The surface the binder covers is a helical face of the target with a greasy middle: Phe18, Val22, Leu51, Val54, Ala58, Val62 and Phe66. Around it lies a polar, charged rim that includes Asp25, Glu29, Gln68, Glu72 and Arg100. The target is the C-terminal domain of a TetR family transcriptional regulator from Gammaproteobacteria. The binder is a 65-residue minibinder whose helix 1 and helix 2 both lie on this face.

Nothing here is measured at the bench: structures come from a prediction model, and each effect is called from that model's own score for the interface.

Target sequence: MENLRVQSSSPVEALKGFIKQVVIDSQNEAPSCMCMLAKTVAELTDDQPELLSVAKNALKSVEDQFAQLIVEAQKKEEIDKSKDPQELARFLQIQITGLRVYAKTSDDNDPLEKMIDELFDHHPFQ

Starting binder, the first baseline: SAIAKRGAALLALYRFEDKFFAKLLSIDDSDDADEKRKKIIKEFQKIKKKLEKILKKAAKEADND

Each mutant is compared with the baseline of the moment, and its substitutions are kept only if it becomes the new baseline.

## Mutant 1: Arg15 and Leu24

Problem: Two substitutions on helix 1 come together, arginine 15 to glutamate and leucine 24 to glutamine. In the baseline, Arg15 forms a salt bridge with target Asp25, and Leu24 rests against target Leu51. What happens when both change?

Solution: The mutant shows a large predicted loss, and the baseline stays. The model finds no trustworthy pose, so there are no new contacts to read. Glutamate near Asp25 would probably repel it, but the two substitutions can't be separated.

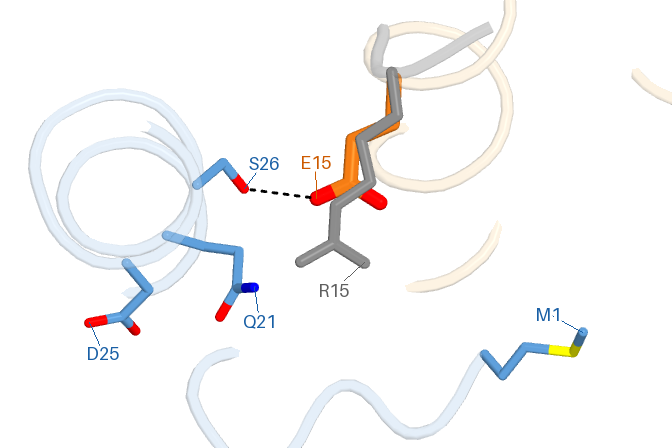
Arginine 15 to glutamate, near target Gln21 and Asp25; the old side chain is gray, the new one orange and the target's residues blue. The close-ups each come from a single predicted structure, whose polar contacts are dashed; the text counts only contacts that most of the models share.

## Mutant 2: Phe20

Problem: Phe20, on helix 1, sits against target Val54. Can phenylalanine 20 to lysine work there?

Solution: It is predicted to bind far more weakly, so the baseline is unchanged. The model can't place this mutant reliably either. A likely reason is that a charged side chain gains nothing from apolar Val54.

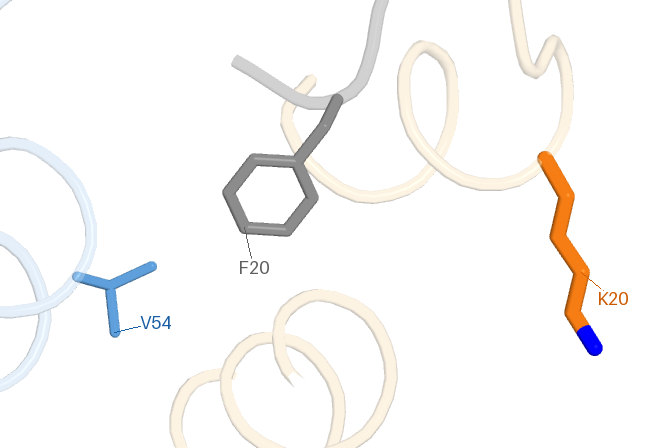
Phenylalanine 20 to lysine, laid onto the earlier design's pose beside target Val54.

## Mutant 3: Leu11

Problem: Leu11, on helix 1, touches target Phe18 and Gln21. Leucine 11 to methionine swaps one apolar side chain for another of similar size. Does the site notice?

Solution: Predicted affinity falls, and leucine stays in the baseline. With no dependable pose, the contacts don't explain why; perhaps the more flexible methionine fits less well.

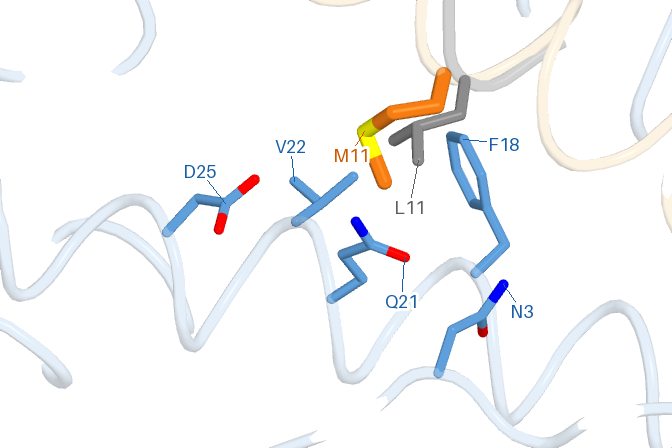
Leucine 11 to methionine, with target Phe18, Gln21 and Val22.

## Mutant 4: Leu10

Problem: Leu10, on helix 1, nestles among target Phe18, Gln65 and Phe66. Glu72 is not far away. Does leucine 10 to arginine suit this spot?

Solution: The predicted effect is strongly negative, and the baseline holds. Again the pose is too uncertain to read. The probable cause is a positive charge placed where two aromatic rings favor an apolar partner.

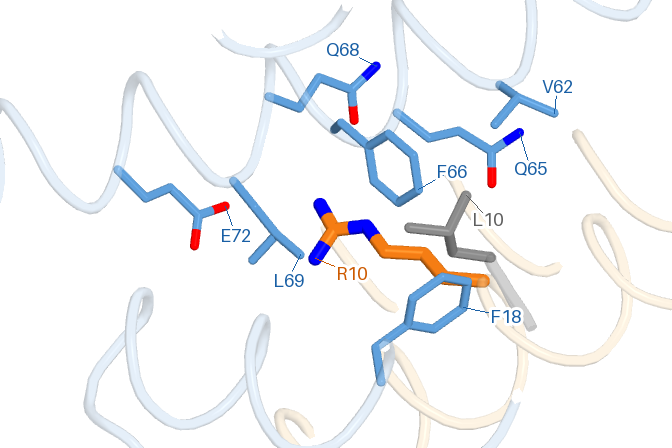
Leucine 10 to arginine, with target Phe18, Gln65, Phe66 and Glu72.

## Mutant 5: Ile3 and Asp18

Problem: Isoleucine 3 to methionine and aspartate 18 to phenylalanine are made together on helix 1. Ile3 touches target Ser9 and Pro11. Asp18 has a salt bridge with target Arg100, though it also lies near the like-charged Glu29. Is the pair an improvement?

Solution: This mutant is predicted to bind worse and is set aside. No reliable pose emerges. Losing the charge pair with Arg100 may matter, but the Ile3 substitution could share the blame.

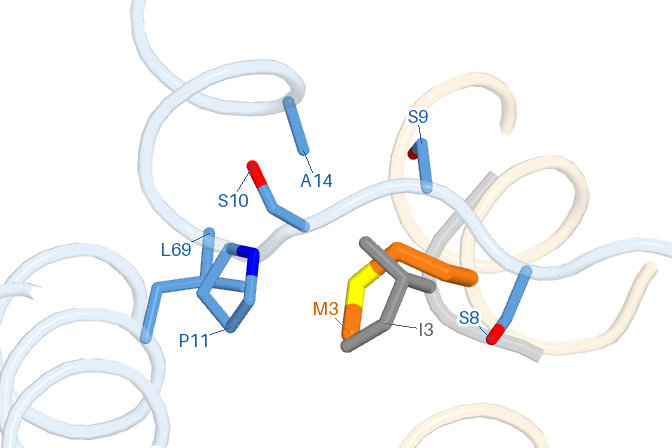
Isoleucine 3 to methionine, near target Ser9, Pro11 and Ala14.

## Mutant 6: Ile41

Problem: Ile41, on helix 2, leans on target Val54. What does isoleucine 41 to valine, a trim of one carbon, do?

Solution: Predicted affinity hardly moves, and the baseline keeps isoleucine. Val41 makes only light contact with Leu51 and Val54. Presumably the two side chains are alike enough that the edge of the patch tolerates either.

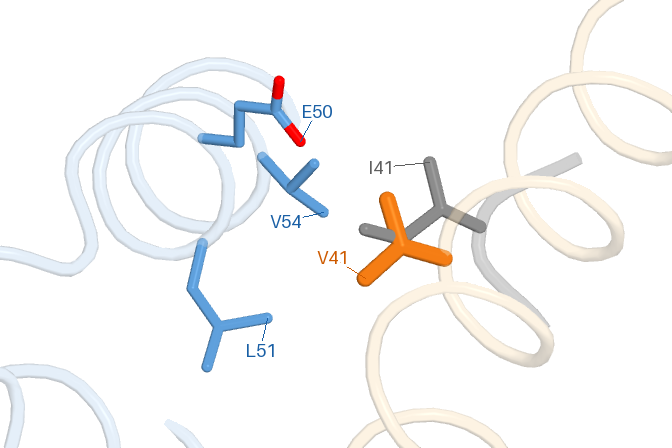
Isoleucine 41 to valine, with target Leu51 and Val54.

## Mutant 7: Gly7 and Leu25

Problem: Glycine 7 to asparagine and leucine 25 to asparagine are both on helix 1, at positions with no steady target contact. Can polar side chains find partners there?

Solution: The mutant is predicted to bind about as well as the baseline, which is retained. Asn25 now touches Met36 and hydrogen-bonds to Thr40, while Asn7 only grazes the target. Arg6 gains a salt bridge with Glu72, but Ile3 loses Pro11 and Leu24 loses Leu51. Gains and losses may simply cancel.

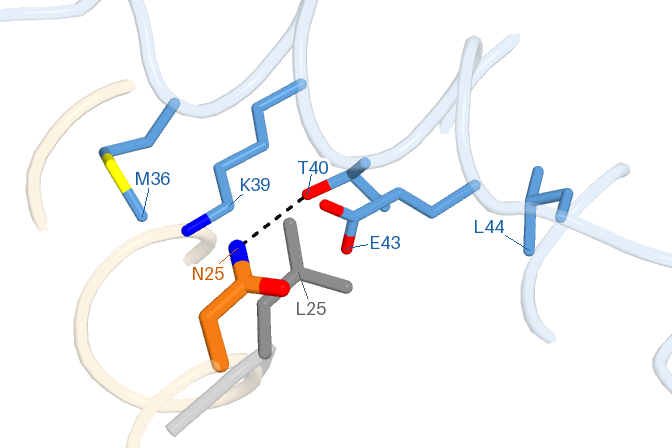
Leucine 25 to asparagine, with target Met36, Lys39 and Thr40.

## Mutant 8: Leu25 again

Problem: From the same baseline, with Leu25 still lacking a steady contact, the substitution is leucine 25 to aspartate. Does a negative charge help?

Solution: No clear predicted change follows, and leucine remains. Asp25 of the binder forms a salt bridge with target Lys39, but it also sits near the like-charged Glu43, which may offset the benefit. Elsewhere, Arg15 loses its salt bridge with target Asp25.

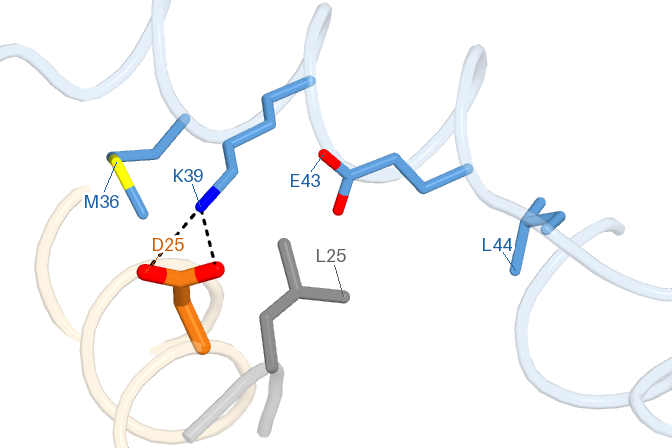
Leucine 25 to aspartate, between target Lys39 and Glu43.

## Mutant 9: Glu17 and Asp63

Problem: Glutamate 17 to glutamine, on helix 1, is paired with aspartate 63 to leucine, near the end of helix 2. Glu17 rests on target Ala58; Asp63 lies near target Glu72, a like charge. What does removing both negative charges do?

Solution: It brings a predicted gain, and both substitutions enter the baseline. Gln17 keeps Ala58 and adds a hydrogen bond to its backbone. Leu63 has no steady contact, but Arg6 now forms a salt bridge with Glu72. Less repulsion around Glu72 is a plausible reason, though the shares of the two substitutions remain unknown.

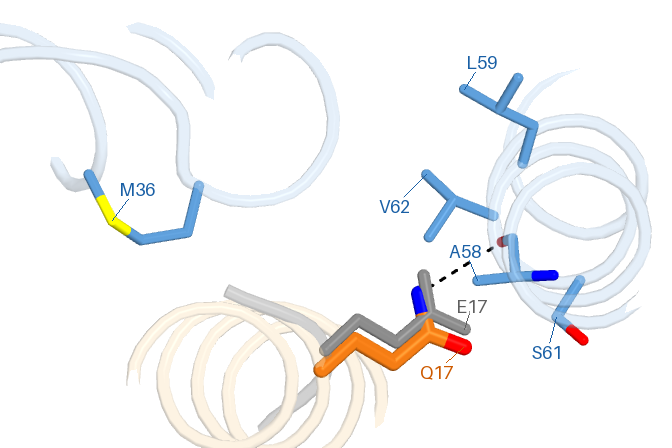
Glutamate 17 to glutamine, with target Ala58, Ser61 and Val62.

## Mutant 10: Tyr14

Problem: Tyr14, on helix 1, touches target Phe18, Val22, Val62 and Arg100, and hydrogen-bonds to Arg100. Can tyrosine 14 to valine do the same job?

Solution: It is predicted to bind more weakly, so tyrosine stays. Val14 keeps Phe18 and Val62 but loses Val22 and Arg100. The likely reason is size and polarity: valine is smaller and has no hydroxyl.

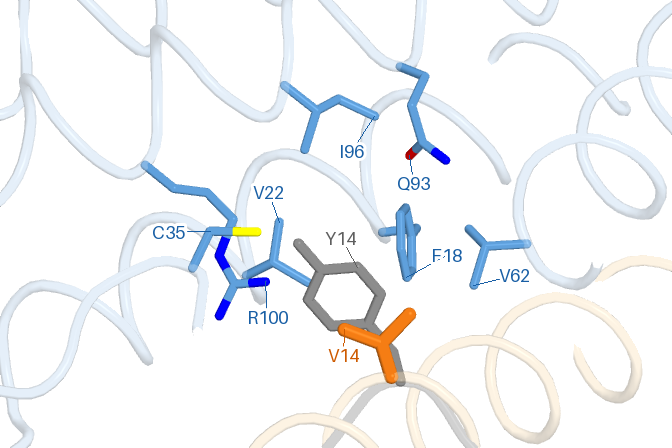
Tyrosine 14 to valine, with target Phe18, Val22, Val62 and Arg100.

## Mutant 11: Arg6

Problem: In the current baseline, Arg6 on helix 1 hydrogen-bonds to target Gln68, touches Leu69 and forms a salt bridge with Glu72. What does arginine 6 to glutamine cost or gain?

Solution: Predicted affinity rises, and Gln6 joins the baseline. It keeps Leu69 and hydrogen-bonds to Glu72, while Leu63 now touches Glu72 too. The contacts don't fully explain the gain, since a salt bridge is given up; a neutral polar side chain seems to be enough here.

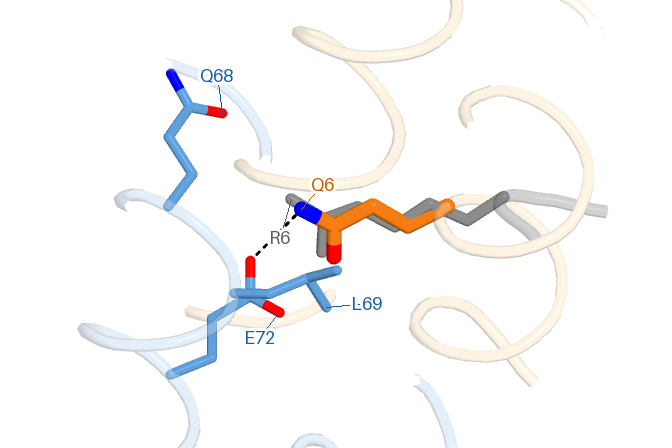
Arginine 6 to glutamine, with target Gln68, Leu69 and Glu72.

## Mutant 12: Phe16 and Ala62

Problem: Phenylalanine 16 to leucine, on helix 1, comes with alanine 62 to serine, on helix 2. Phe16 has no steady target contact; Ala62 touches target Glu72. Does the pair help?

Solution: The result is a predicted loss, and neither substitution is kept. Ser62 does hydrogen-bond to Glu72, yet Gln6 loses its own bond there and Gln17 loses the backbone of Ala58. Those losses may outweigh the new bond, but which substitution is responsible can't be told.

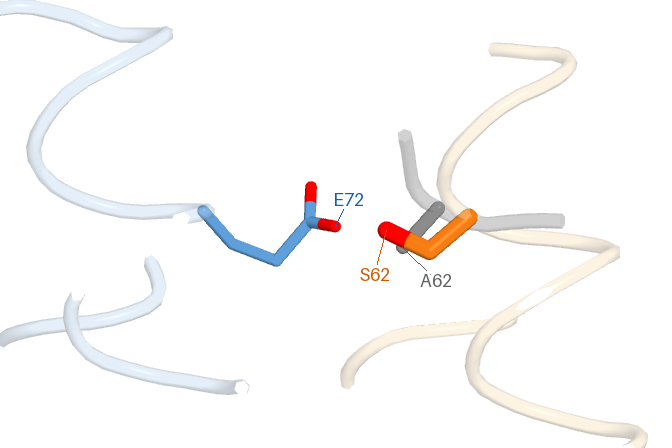
Alanine 62 to serine, beside target Glu72.

## Mutant 13: Gln17

Problem: Gln17 touches target Ala58 and hydrogen-bonds to its backbone. Would glutamine 17 to histidine, another polar side chain, serve as well?

Solution: The predicted effect is negative, and glutamine stays. His17 still touches Ala58 but without the hydrogen bond, which is the likeliest reason. Gln6 and Lys48 also lose their bonds to Glu72 and Ser61.

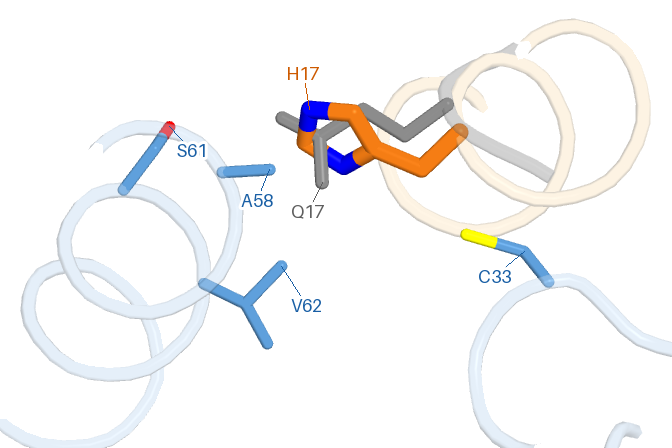
Glutamine 17 to histidine, with target Ala58, Ser61 and Val62.

## Mutant 14: Leu10 and Gln17

Problem: Leucine 10 to methionine is joined by glutamine 17 to glutamate. Leu10 still sits among target Phe18, Gln65 and Phe66, and Gln17 still bonds to the backbone of Ala58. How does the pair fare?

Solution: It is predicted to bind much worse, and the baseline stands. Met10 keeps all its partners and adds Leu69, while Glu17 keeps Ala58 but not the hydrogen bond. That lost bond may contribute, though the contacts hardly account for so large a drop, and the two effects are not separated.

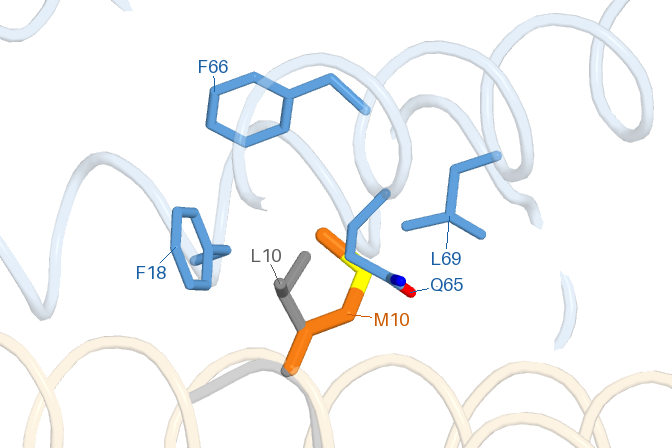
Leucine 10 to methionine, with target Phe18, Gln65, Phe66 and Leu69.

## Mutant 15: Leu55

Problem: Leu55, on helix 2, touches target Gln65 alone. What does leucine 55 to phenylalanine change?

Solution: There is a large predicted gain, and Phe55 enters the baseline. It reaches Gln65, Gln68 and Leu69, probably because the ring is larger and covers more surface. Arg15 also switches its salt bridge from Asp25 to Glu29.

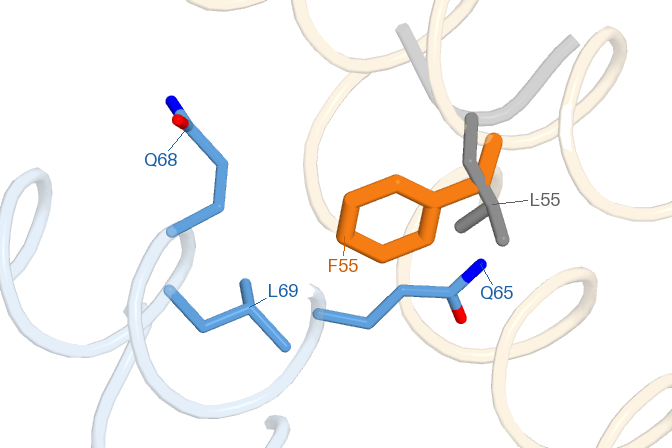
Leucine 55 to phenylalanine, with target Gln65, Gln68 and Leu69.

## Mutant 16: Arg15 and Arg37

Problem: Arginine 15 to aspartate, on helix 1, is combined with arginine 37 to tyrosine, on helix 2. Arg15 now pairs with target Glu29; Arg37 only brushes Leu51. Is the exchange worthwhile?

Solution: The mutant is predicted to bind worse, and both arginines stay. Tyr37 rests more firmly on Leu51, but Asp15 has no steady contact. Losing the charge pair with Glu29 is the probable reason, with the caveat that two substitutions changed at once.

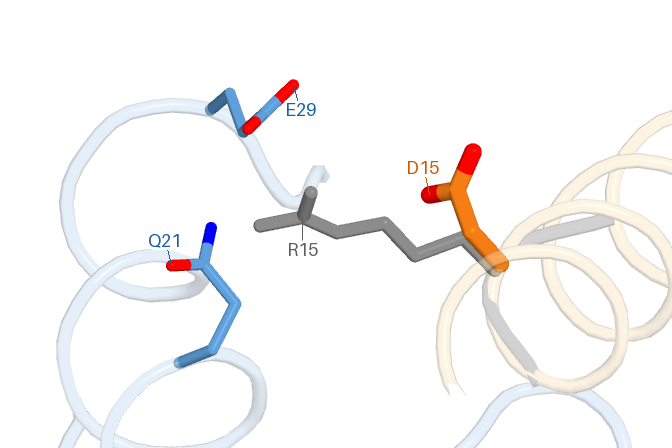
Arginine 15 to aspartate, near target Gln21 and Glu29.

## The final design

The best design overall is the baseline from mutant 15, with Gln6, Gln17, Phe55 and Leu63. Its predicted gain over the starting binder is large.

Final binder: SAIAKQGAALLALYRFQDKFFAKLLSIDDSDDADEKRKKIIKEFQKIKKKLEKIFKKAAKEALND

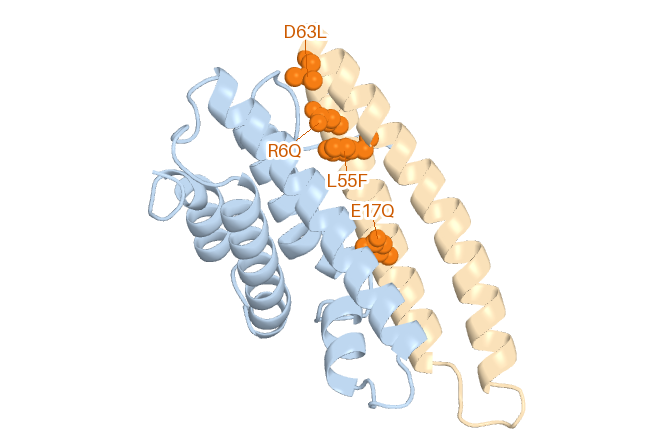
The whole final complex, target pale blue and binder pale orange, with the side chains that differ from the start as orange spheres.

## What this target wants from a binder

The predictions favor an apolar core on helix 1. Leucine suits positions 10 and 11, against Phe18 and its neighbors, and phenylalanine suits position 20, against Val54. A positive charge at 10 or 20 is strongly disfavored, and even methionine at 11 costs something. Position 14 wants tyrosine, which combines a broad apolar contact with a hydrogen bond to Arg100.

On helix 2, position 55 wants a large aromatic side chain over Gln65, Gln68 and Leu69, the clearest single gain. Position 41 accepts isoleucine or valine.

The rim wants matched polarity. Arginine at 15 faces Asp25 and Glu29, and an acid there is best avoided, although both acidic versions came with a second substitution. Glutamine suits position 6, near Glu72. It also looks best at 17, where histidine alone is worse; the case against glutamate is less certain, because it was always tested alongside another change. Aspartate at 18 pairs with Arg100, but its value was never isolated, nor was that of leucine at 63. Position 25 is forgiving: new polar contacts there bring no clear predicted benefit. A new contact is worth little if it costs others.